Fitting an antibody to a Bacillus PqqD family protein

A phenylalanine on a loop near the start of the chain is the landmark of this site on a PqqD family protein from Bacillus. Around it lie short strands and loops that mix polar, charged and hydrophobic side chains. The binder is an antibody Fv, made of a VH and a VL domain. Every structure and outcome here comes from computer modelling, and none was measured at the bench.

Target sequence: MTKYIRNPFVNSRVINNKFYISNHKQGYELNEVSKEIWVLLKNPTSINDITHYIIEEFDGDKDEISKDIEDFIIQLHSKELVDKV

Starting design: VH: EVQLQESGPSLVKPSQTLSLTCSVTGDSVSDYIWSWIRKFPGNKLEYMGYINVWGDTNYHPSLKSRISITRDTSKNQHYLQLSSVTTEDTATYYCANGSQSYWGEGTLVTVSA VL: DIVLTQSPATLSVTPGDSVSLSCRASQSVGYLLHWYQQKSHESPRLLIKYISVLESGIPSRFSGSGSGTDFTLSINSVETEDFGMYFCQQLDEPPFTFGGGTKLEIK

Residues are numbered sequentially along each chain, not by an antibody scheme. Binder residues carry the prefix VH or VL, and all others belong to the target. Each design is made from the working design, the best so far, and compared with it.

Design 1 combines VH D31N and VH W54F. VH D31, in CDR-H1, sits near the like charge of E80, while VH W54, in CDR-H2, lies across N11, S12, R13, Y20, I21 and S22. What comes of removing a charge and shrinking a ring?

Prediction: The modelled interaction gets weaker. VH N31 rests against H24, and VH F54 reaches only R13, S22 and G27. The smaller ring's poorer coverage of the strands is a likely cause, though the two mutations are not separated here.

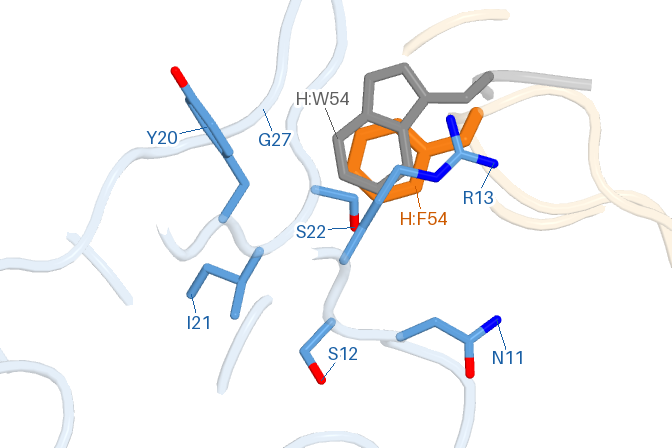
VH W54F beside target N11, R13, Y20 and S22, with the old side chain in gray, the new one in orange and target residues in blue. Only one of the repeated predictions is pictured each time, with dashes for its possible hydrogen bonds; the description keeps to bonds found in a majority of the models.

Design 2 pairs VH I33W with VL Y50L. VH I33 touches F9. VL Y50, in CDR-L2, lies against I5, P8, D83 and V85 and hydrogen-bonds to D83. How does the interface take a ring added in one place and removed in another?

Prediction: Computed binding goes down sharply, and the model finds no reliable placement for the antibody. Leucine cannot make the hydrogen bond, and tryptophan may crowd F9. Either could be responsible.

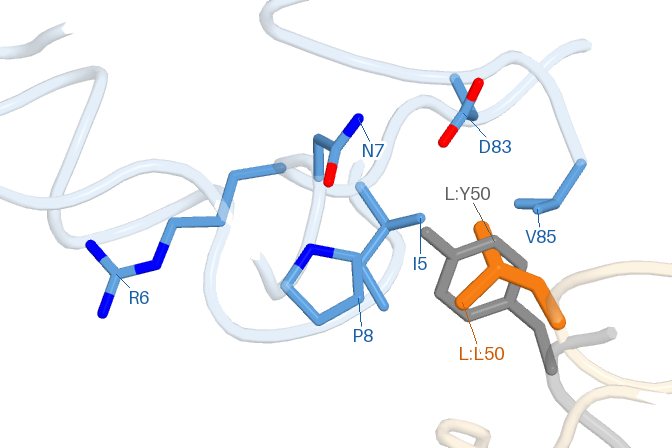
VL Y50L with target I5, P8, D83 and V85.

Design 3 makes VH I33S alone. What happens when the isoleucine against F9 becomes small and polar?

Prediction: Predicted affinity is essentially unchanged. VH S33 leaves F9 and only grazes N11, which suggests that the isoleucine's contact contributes little here. The starting sequence remains the working design.

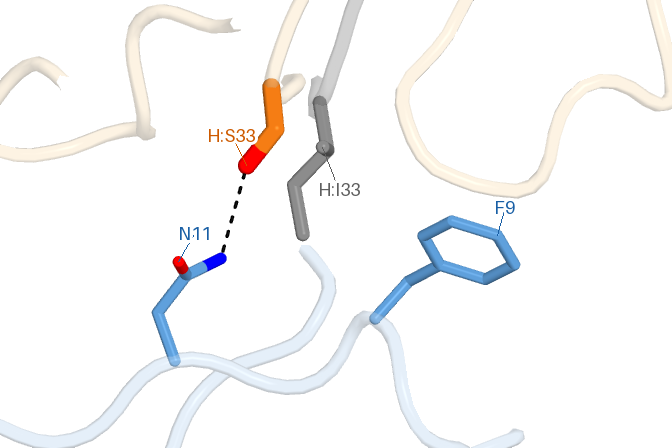
VH I33S with target F9 and N11.

Design 4 carries VH I33V and VH W54M, trimming the side chain next to F9 and replacing the ring on the strands with a flexible chain. How do these hydrophobic substitutes compare?

Prediction: The modelled interface deteriorates. VH V33 still touches F9, but VH M54 keeps only S22, and nearby VH N52 no longer packs against N11. Since position 33 tolerates serine, the loss of the broad tryptophan ring is the likelier explanation.

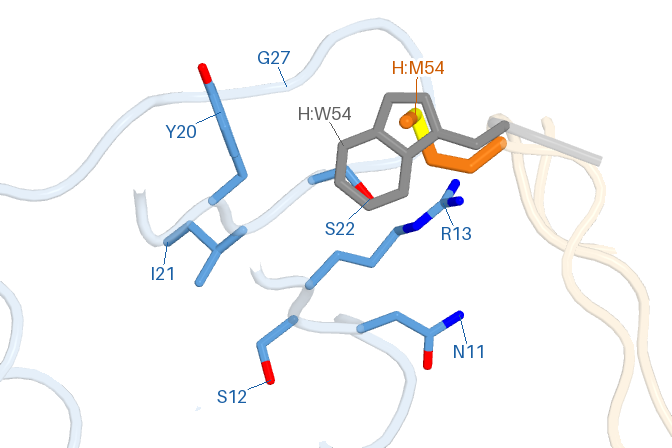
VH W54M with target N11, R13, Y20 and S22.

Design 5 introduces VH Y32K and VH G98E. VH Y32 leans on H24, and VH G98, in CDR-H3, just brushes F9. What do charged side chains do here?

Prediction: The pair is predicted to weaken binding. VH K32 still meets H24, while VH E98 packs against F9 and hydrogen-bonds to N7. The contacts alone do not explain the drop, although shielding a charge from water beside F9 could be costly.

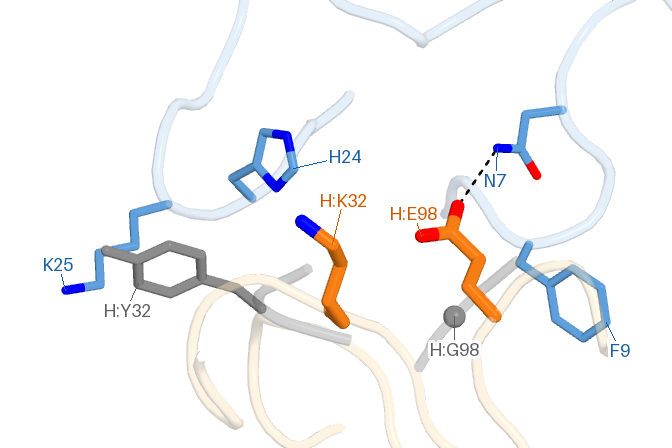
VH Y32K and VH G98E with target N7, F9, H24 and K25.

Design 6 has the single mutation VL L91S. This CDR-L3 leucine sits against P8 and F9. How does serine fare on this side of the phenylalanine?

Prediction: Predicted affinity falls steeply, and no trustworthy complex emerges. Serine is probably too short and polar to cover the proline and phenylalanine rings. Neighbors of F9 evidently differ in importance, since VH position 33 accepts the same residue.

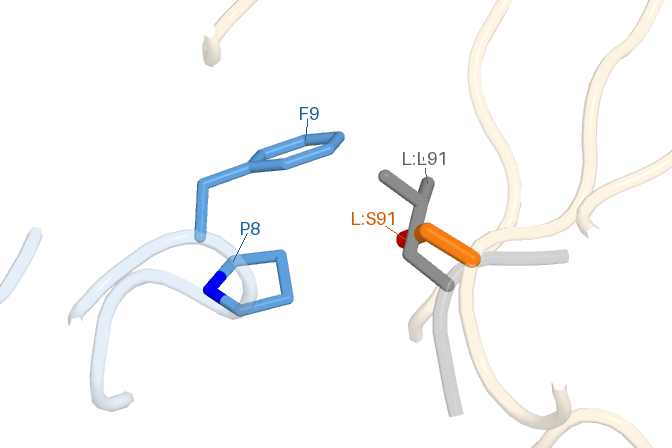
VL L91S with target P8 and F9.

Design 7 joins VL Y31W and VL Y50F. VL Y31, in CDR-L1, rests on P44, and VL Y50 gives its hydroxyl to D83 while covering I5, P8 and V85. How do other aromatics compare with these tyrosines?

Prediction: The modelled interaction gets much weaker, leaving the binding mode uncertain. Both replacements of VL Y50 lack the hydroxyl, so the bond to D83 may matter. Each comes with a bulky tryptophan elsewhere, however, which could also be the cause.

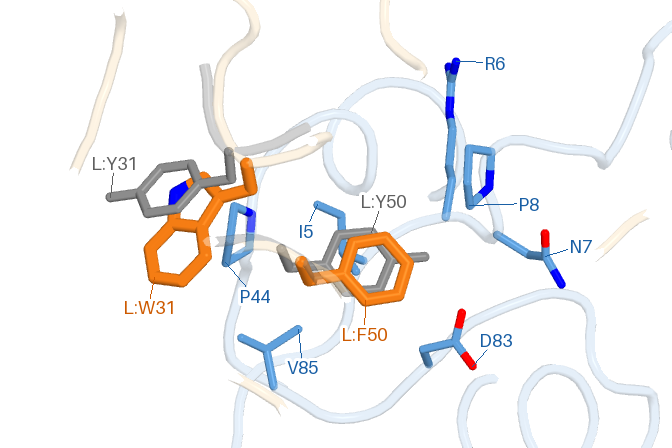
VL Y50F and VL Y31W with target I5, P8, P44, D83 and V85.

Design 8 combines VH D31N with VH S99G. The aspartate lies near E80, and the CDR-H3 serine makes only glancing contact with F9. What is the effect of this pairing?

Prediction: Computed binding goes up, and this becomes the working design. VH N31 packs against K25, and their backbones form a hydrogen bond. VH G99 still only skims F9. Relief of charge repulsion may let CDR-H1 settle closer, and glycine may give CDR-H3 useful freedom, but the credit cannot be divided.

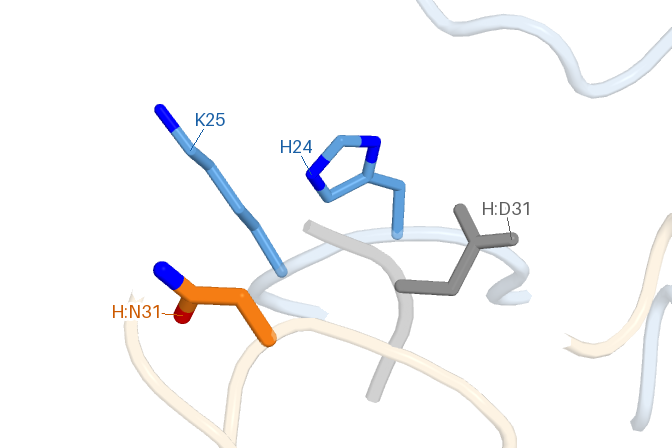
VH D31N near target H24 and K25, with the two designs overlaid.

Design 9 makes VH Y50I and VH D56Y in CDR-H2. VH Y50 hydrogen-bonds to N11, and VH D56 forms a salt bridge with R13. What follows when these positions become more hydrophobic?

Prediction: The modelled interface deteriorates badly, with no dependable docking arrangement. Isoleucine cannot hydrogen-bond through its side chain, and tyrosine offers no negative charge to R13. This strand appears to want polar partners, though either loss might dominate.

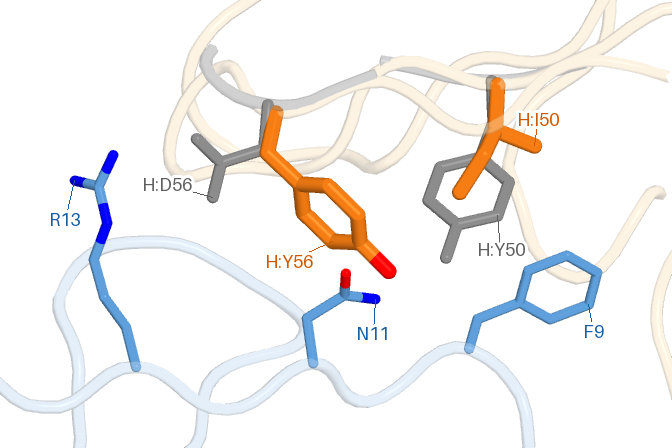
VH D56Y and VH Y50I near target F9, N11 and R13, with the two designs overlaid.

Design 10 brings in VH N31M and VH Q100K. VH N31 holds K25, while VH Q100 is scarcely in contact with F9. What do a methionine and a positive charge do?

Prediction: Predicted affinity rises, and both mutations enter the working design. VH K100 forms a salt bridge with E80, and VH M31 packs against H24 in place of K25. VH Y32 moves from H24 to F9 and N23, gaining a backbone hydrogen bond with N23, while VH Y50 loses its bond to N11. The salt bridge is a plausible source of the gain, though much shifts at once.

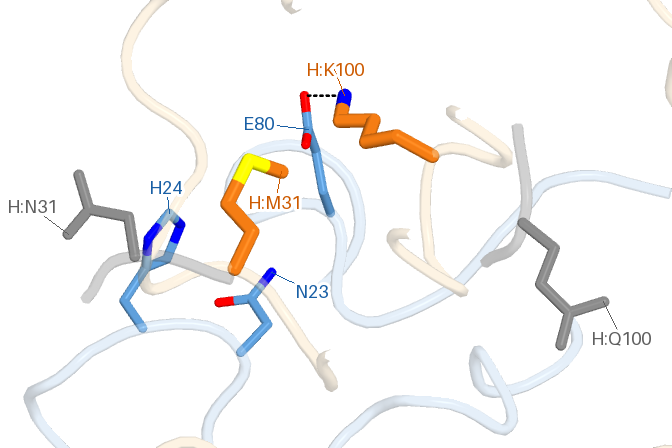
VH N31M and VH Q100K near target N23, H24 and E80, with the two designs overlaid.

Design 11 makes VH W54F on its own. The tryptophan still spans N11 to R13 and Y20 to S22. How does the smaller ring do in this setting?

Prediction: This mutation is predicted to weaken binding greatly. VH F54 keeps N11, R13 and S22 but gives up S12, Y20 and I21. The backbone bond from VH Y32 to N23 disappears, as does a salt bridge between VL D92 and K42. The tryptophan's breadth seems to steady the whole antibody, which fits designs 1 and 4.

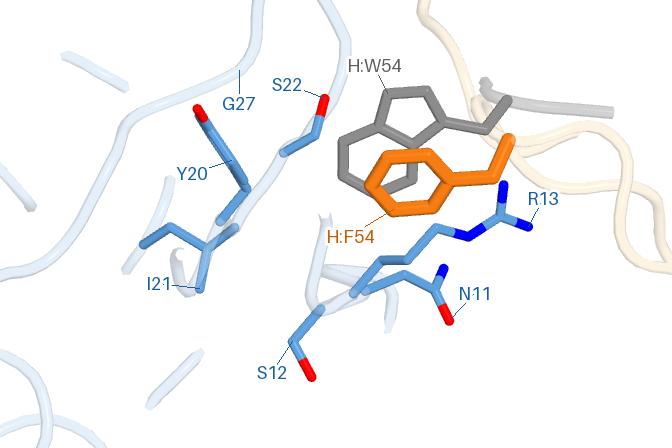
VH W54F with target N11, S12, R13, Y20, I21 and S22.

Design 12 pairs VH G99V with VH K100R. The glycine lightly touches N7 and F9, and the lysine pairs with E80. What does extra bulk in CDR-H3 bring?

Prediction: Computed binding goes down. VH V99 packs against F9, and VH R100 keeps the salt bridge while reaching H24. VH Y32 returns to H24, losing F9 and N23. With the charge pair intact, the branched valine may be straining the loop, but arginine cannot be ruled out.

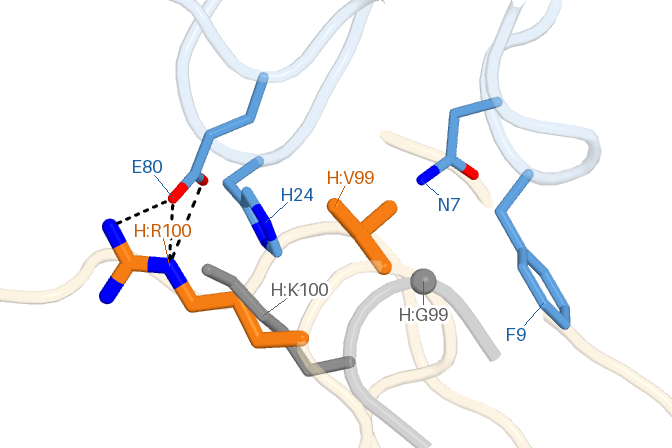
VH G99V and VH K100R with target N7, F9, H24 and E80.

Design 13 carries VH I33T and VH G99A. The isoleucine lies against F9, and the glycine is at the fringe of N7 and F9. How does the complex respond to these modest changes?

Prediction: The modelled interaction gets far weaker. VH T33 keeps F9 and adds a hydrogen bond to N11, VH A99 makes the same faint contacts as glycine, and VH Y32 again loses F9 and N23. These contacts hardly account for so large a drop. Together with designs 8 and 12, it hints that position 99 prefers glycine, perhaps for its backbone freedom.

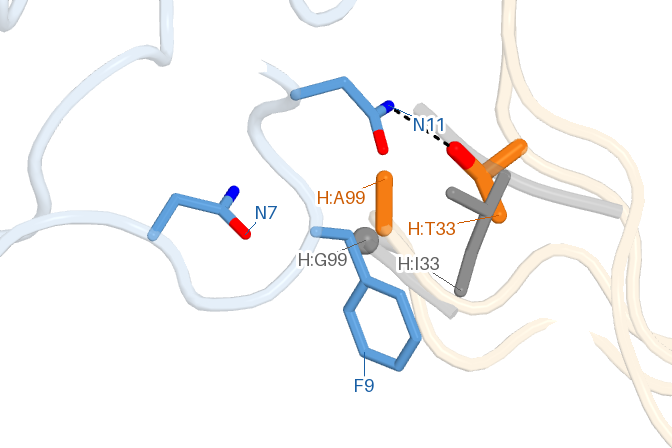
VH I33T and VH G99A with target N7, F9 and N11.

Design 14 combines VH M31N and VH G98Q. The methionine rests on H24, and the glycine hardly reaches F9. What happens with an amide at each position?

Prediction: The modelled interface improves, and both mutations join the working design. VH N31 regains its packing and backbone bond with K25, and VH Q98 lies against F9. Glutamine may cover the ring without the charge that glutamate brings in design 5, though its contribution is not isolated. VH Y32 again trades F9 and N23 for H24, so that shift need not be harmful.

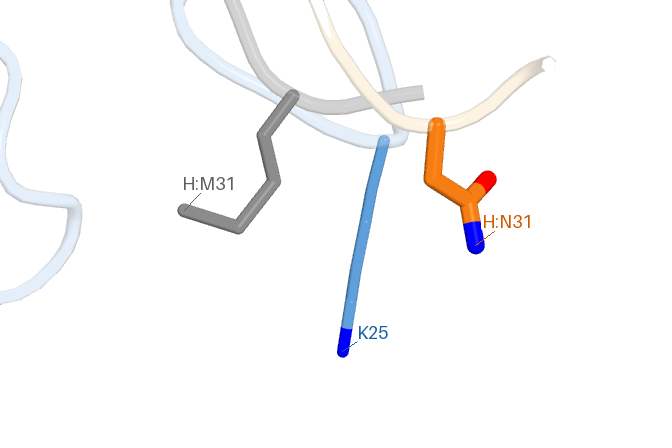
VH M31N near target K25, with the two designs overlaid.

Design 15 makes VL L32N alone. This CDR-L1 leucine is only marginally in contact with I5, P8 and K42. What does a polar residue do here?

Prediction: Predicted affinity rises, and the mutation is kept in the working design. VL N32 grazes I5 and P8 and no longer reaches K42. No new contact explains the gain. Asparagine may simply suit a loosely packed position better than leucine does.

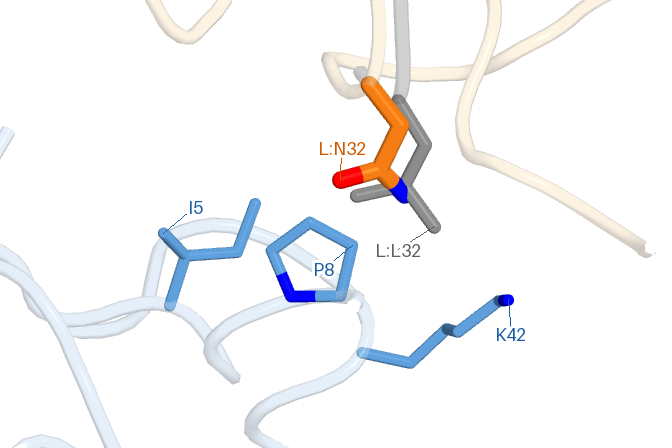
VL L32N with target I5, P8 and K42.

Design 16 joins VH W54E and VH Q98F. The tryptophan covers the strands around R13 and Y20, and the glutamine sits against F9. What comes of offering an acid to R13 and a ring to F9?

Prediction: Computed binding goes down heavily, and the model cannot settle on a convincing complex. Glutamate lacks the flat surface of tryptophan, and every replacement at position 54 accompanies a predicted loss. The phenylalanine may also crowd F9, but its effect is unresolved.

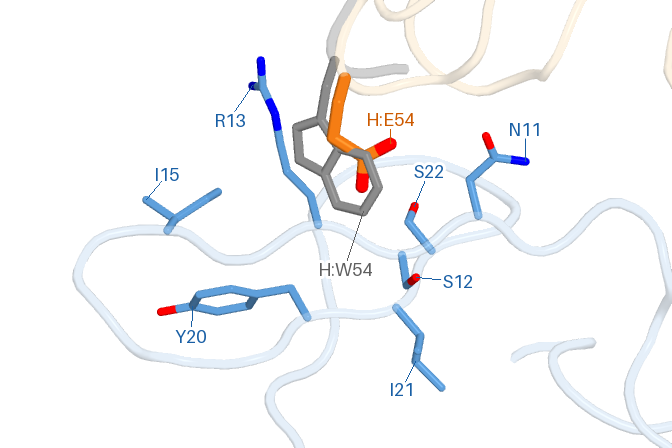
VH W54E near target N11, R13, Y20 and S22, with the two designs overlaid.

Design 15 is the best overall, with a confidently modelled interface and predicted binding far stronger than at the start. It carries VH D31N, VH G98Q, VH S99G, VH Q100K and VL L32N.

Final design: VH: EVQLQESGPSLVKPSQTLSLTCSVTGDSVSNYIWSWIRKFPGNKLEYMGYINVWGDTNYHPSLKSRISITRDTSKNQHYLQLSSVTTEDTATYYCANQGKSYWGEGTLVTVSA VL: DIVLTQSPATLSVTPGDSVSLSCRASQSVGYNLHWYQQKSHESPRLLIKYISVLESGIPSRFSGSGSGTDFTLSINSVETEDFGMYFCQQLDEPPFTFGGGTKLEIK

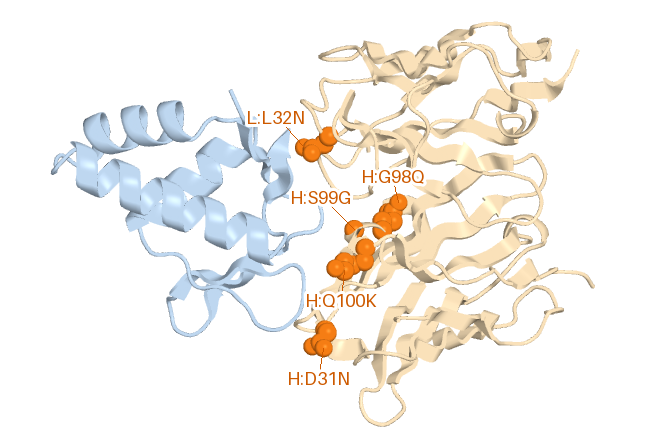
The whole final complex, with the target in pale blue, the binder in pale orange and the side chains that differ from the start as orange spheres.

For this target, the predictions most clearly favor tryptophan at VH 54, spread over the strands from N11 to R13 and Y20 to S22, and leucine at VL 91, against P8 and F9. Asparagine at VL 32 also beats leucine in a direct comparison. In the best model, VL F96 and VH Q98 complete the cover around F9, and VH Y32 rests on H24.

The remaining preferences rest on paired mutations and are less certain. The models favor VH Y50 hydrogen-bonding to N11 alongside VH N52, an acid at VH 56 for R13, and lysine at VH 100 for E80. They also favor neutral asparagine at VH 31 beside K25, glycine at VH 99, and tyrosines at VL 31 and VL 50, the latter bonding to D83. They argue against shrinking VH W54 or VL L91, removing the polar partners of N11, R13 and D83, and placing an acid near E80 or F9. An added contact is not enough on its own, since several designs gain one and still lose predicted affinity.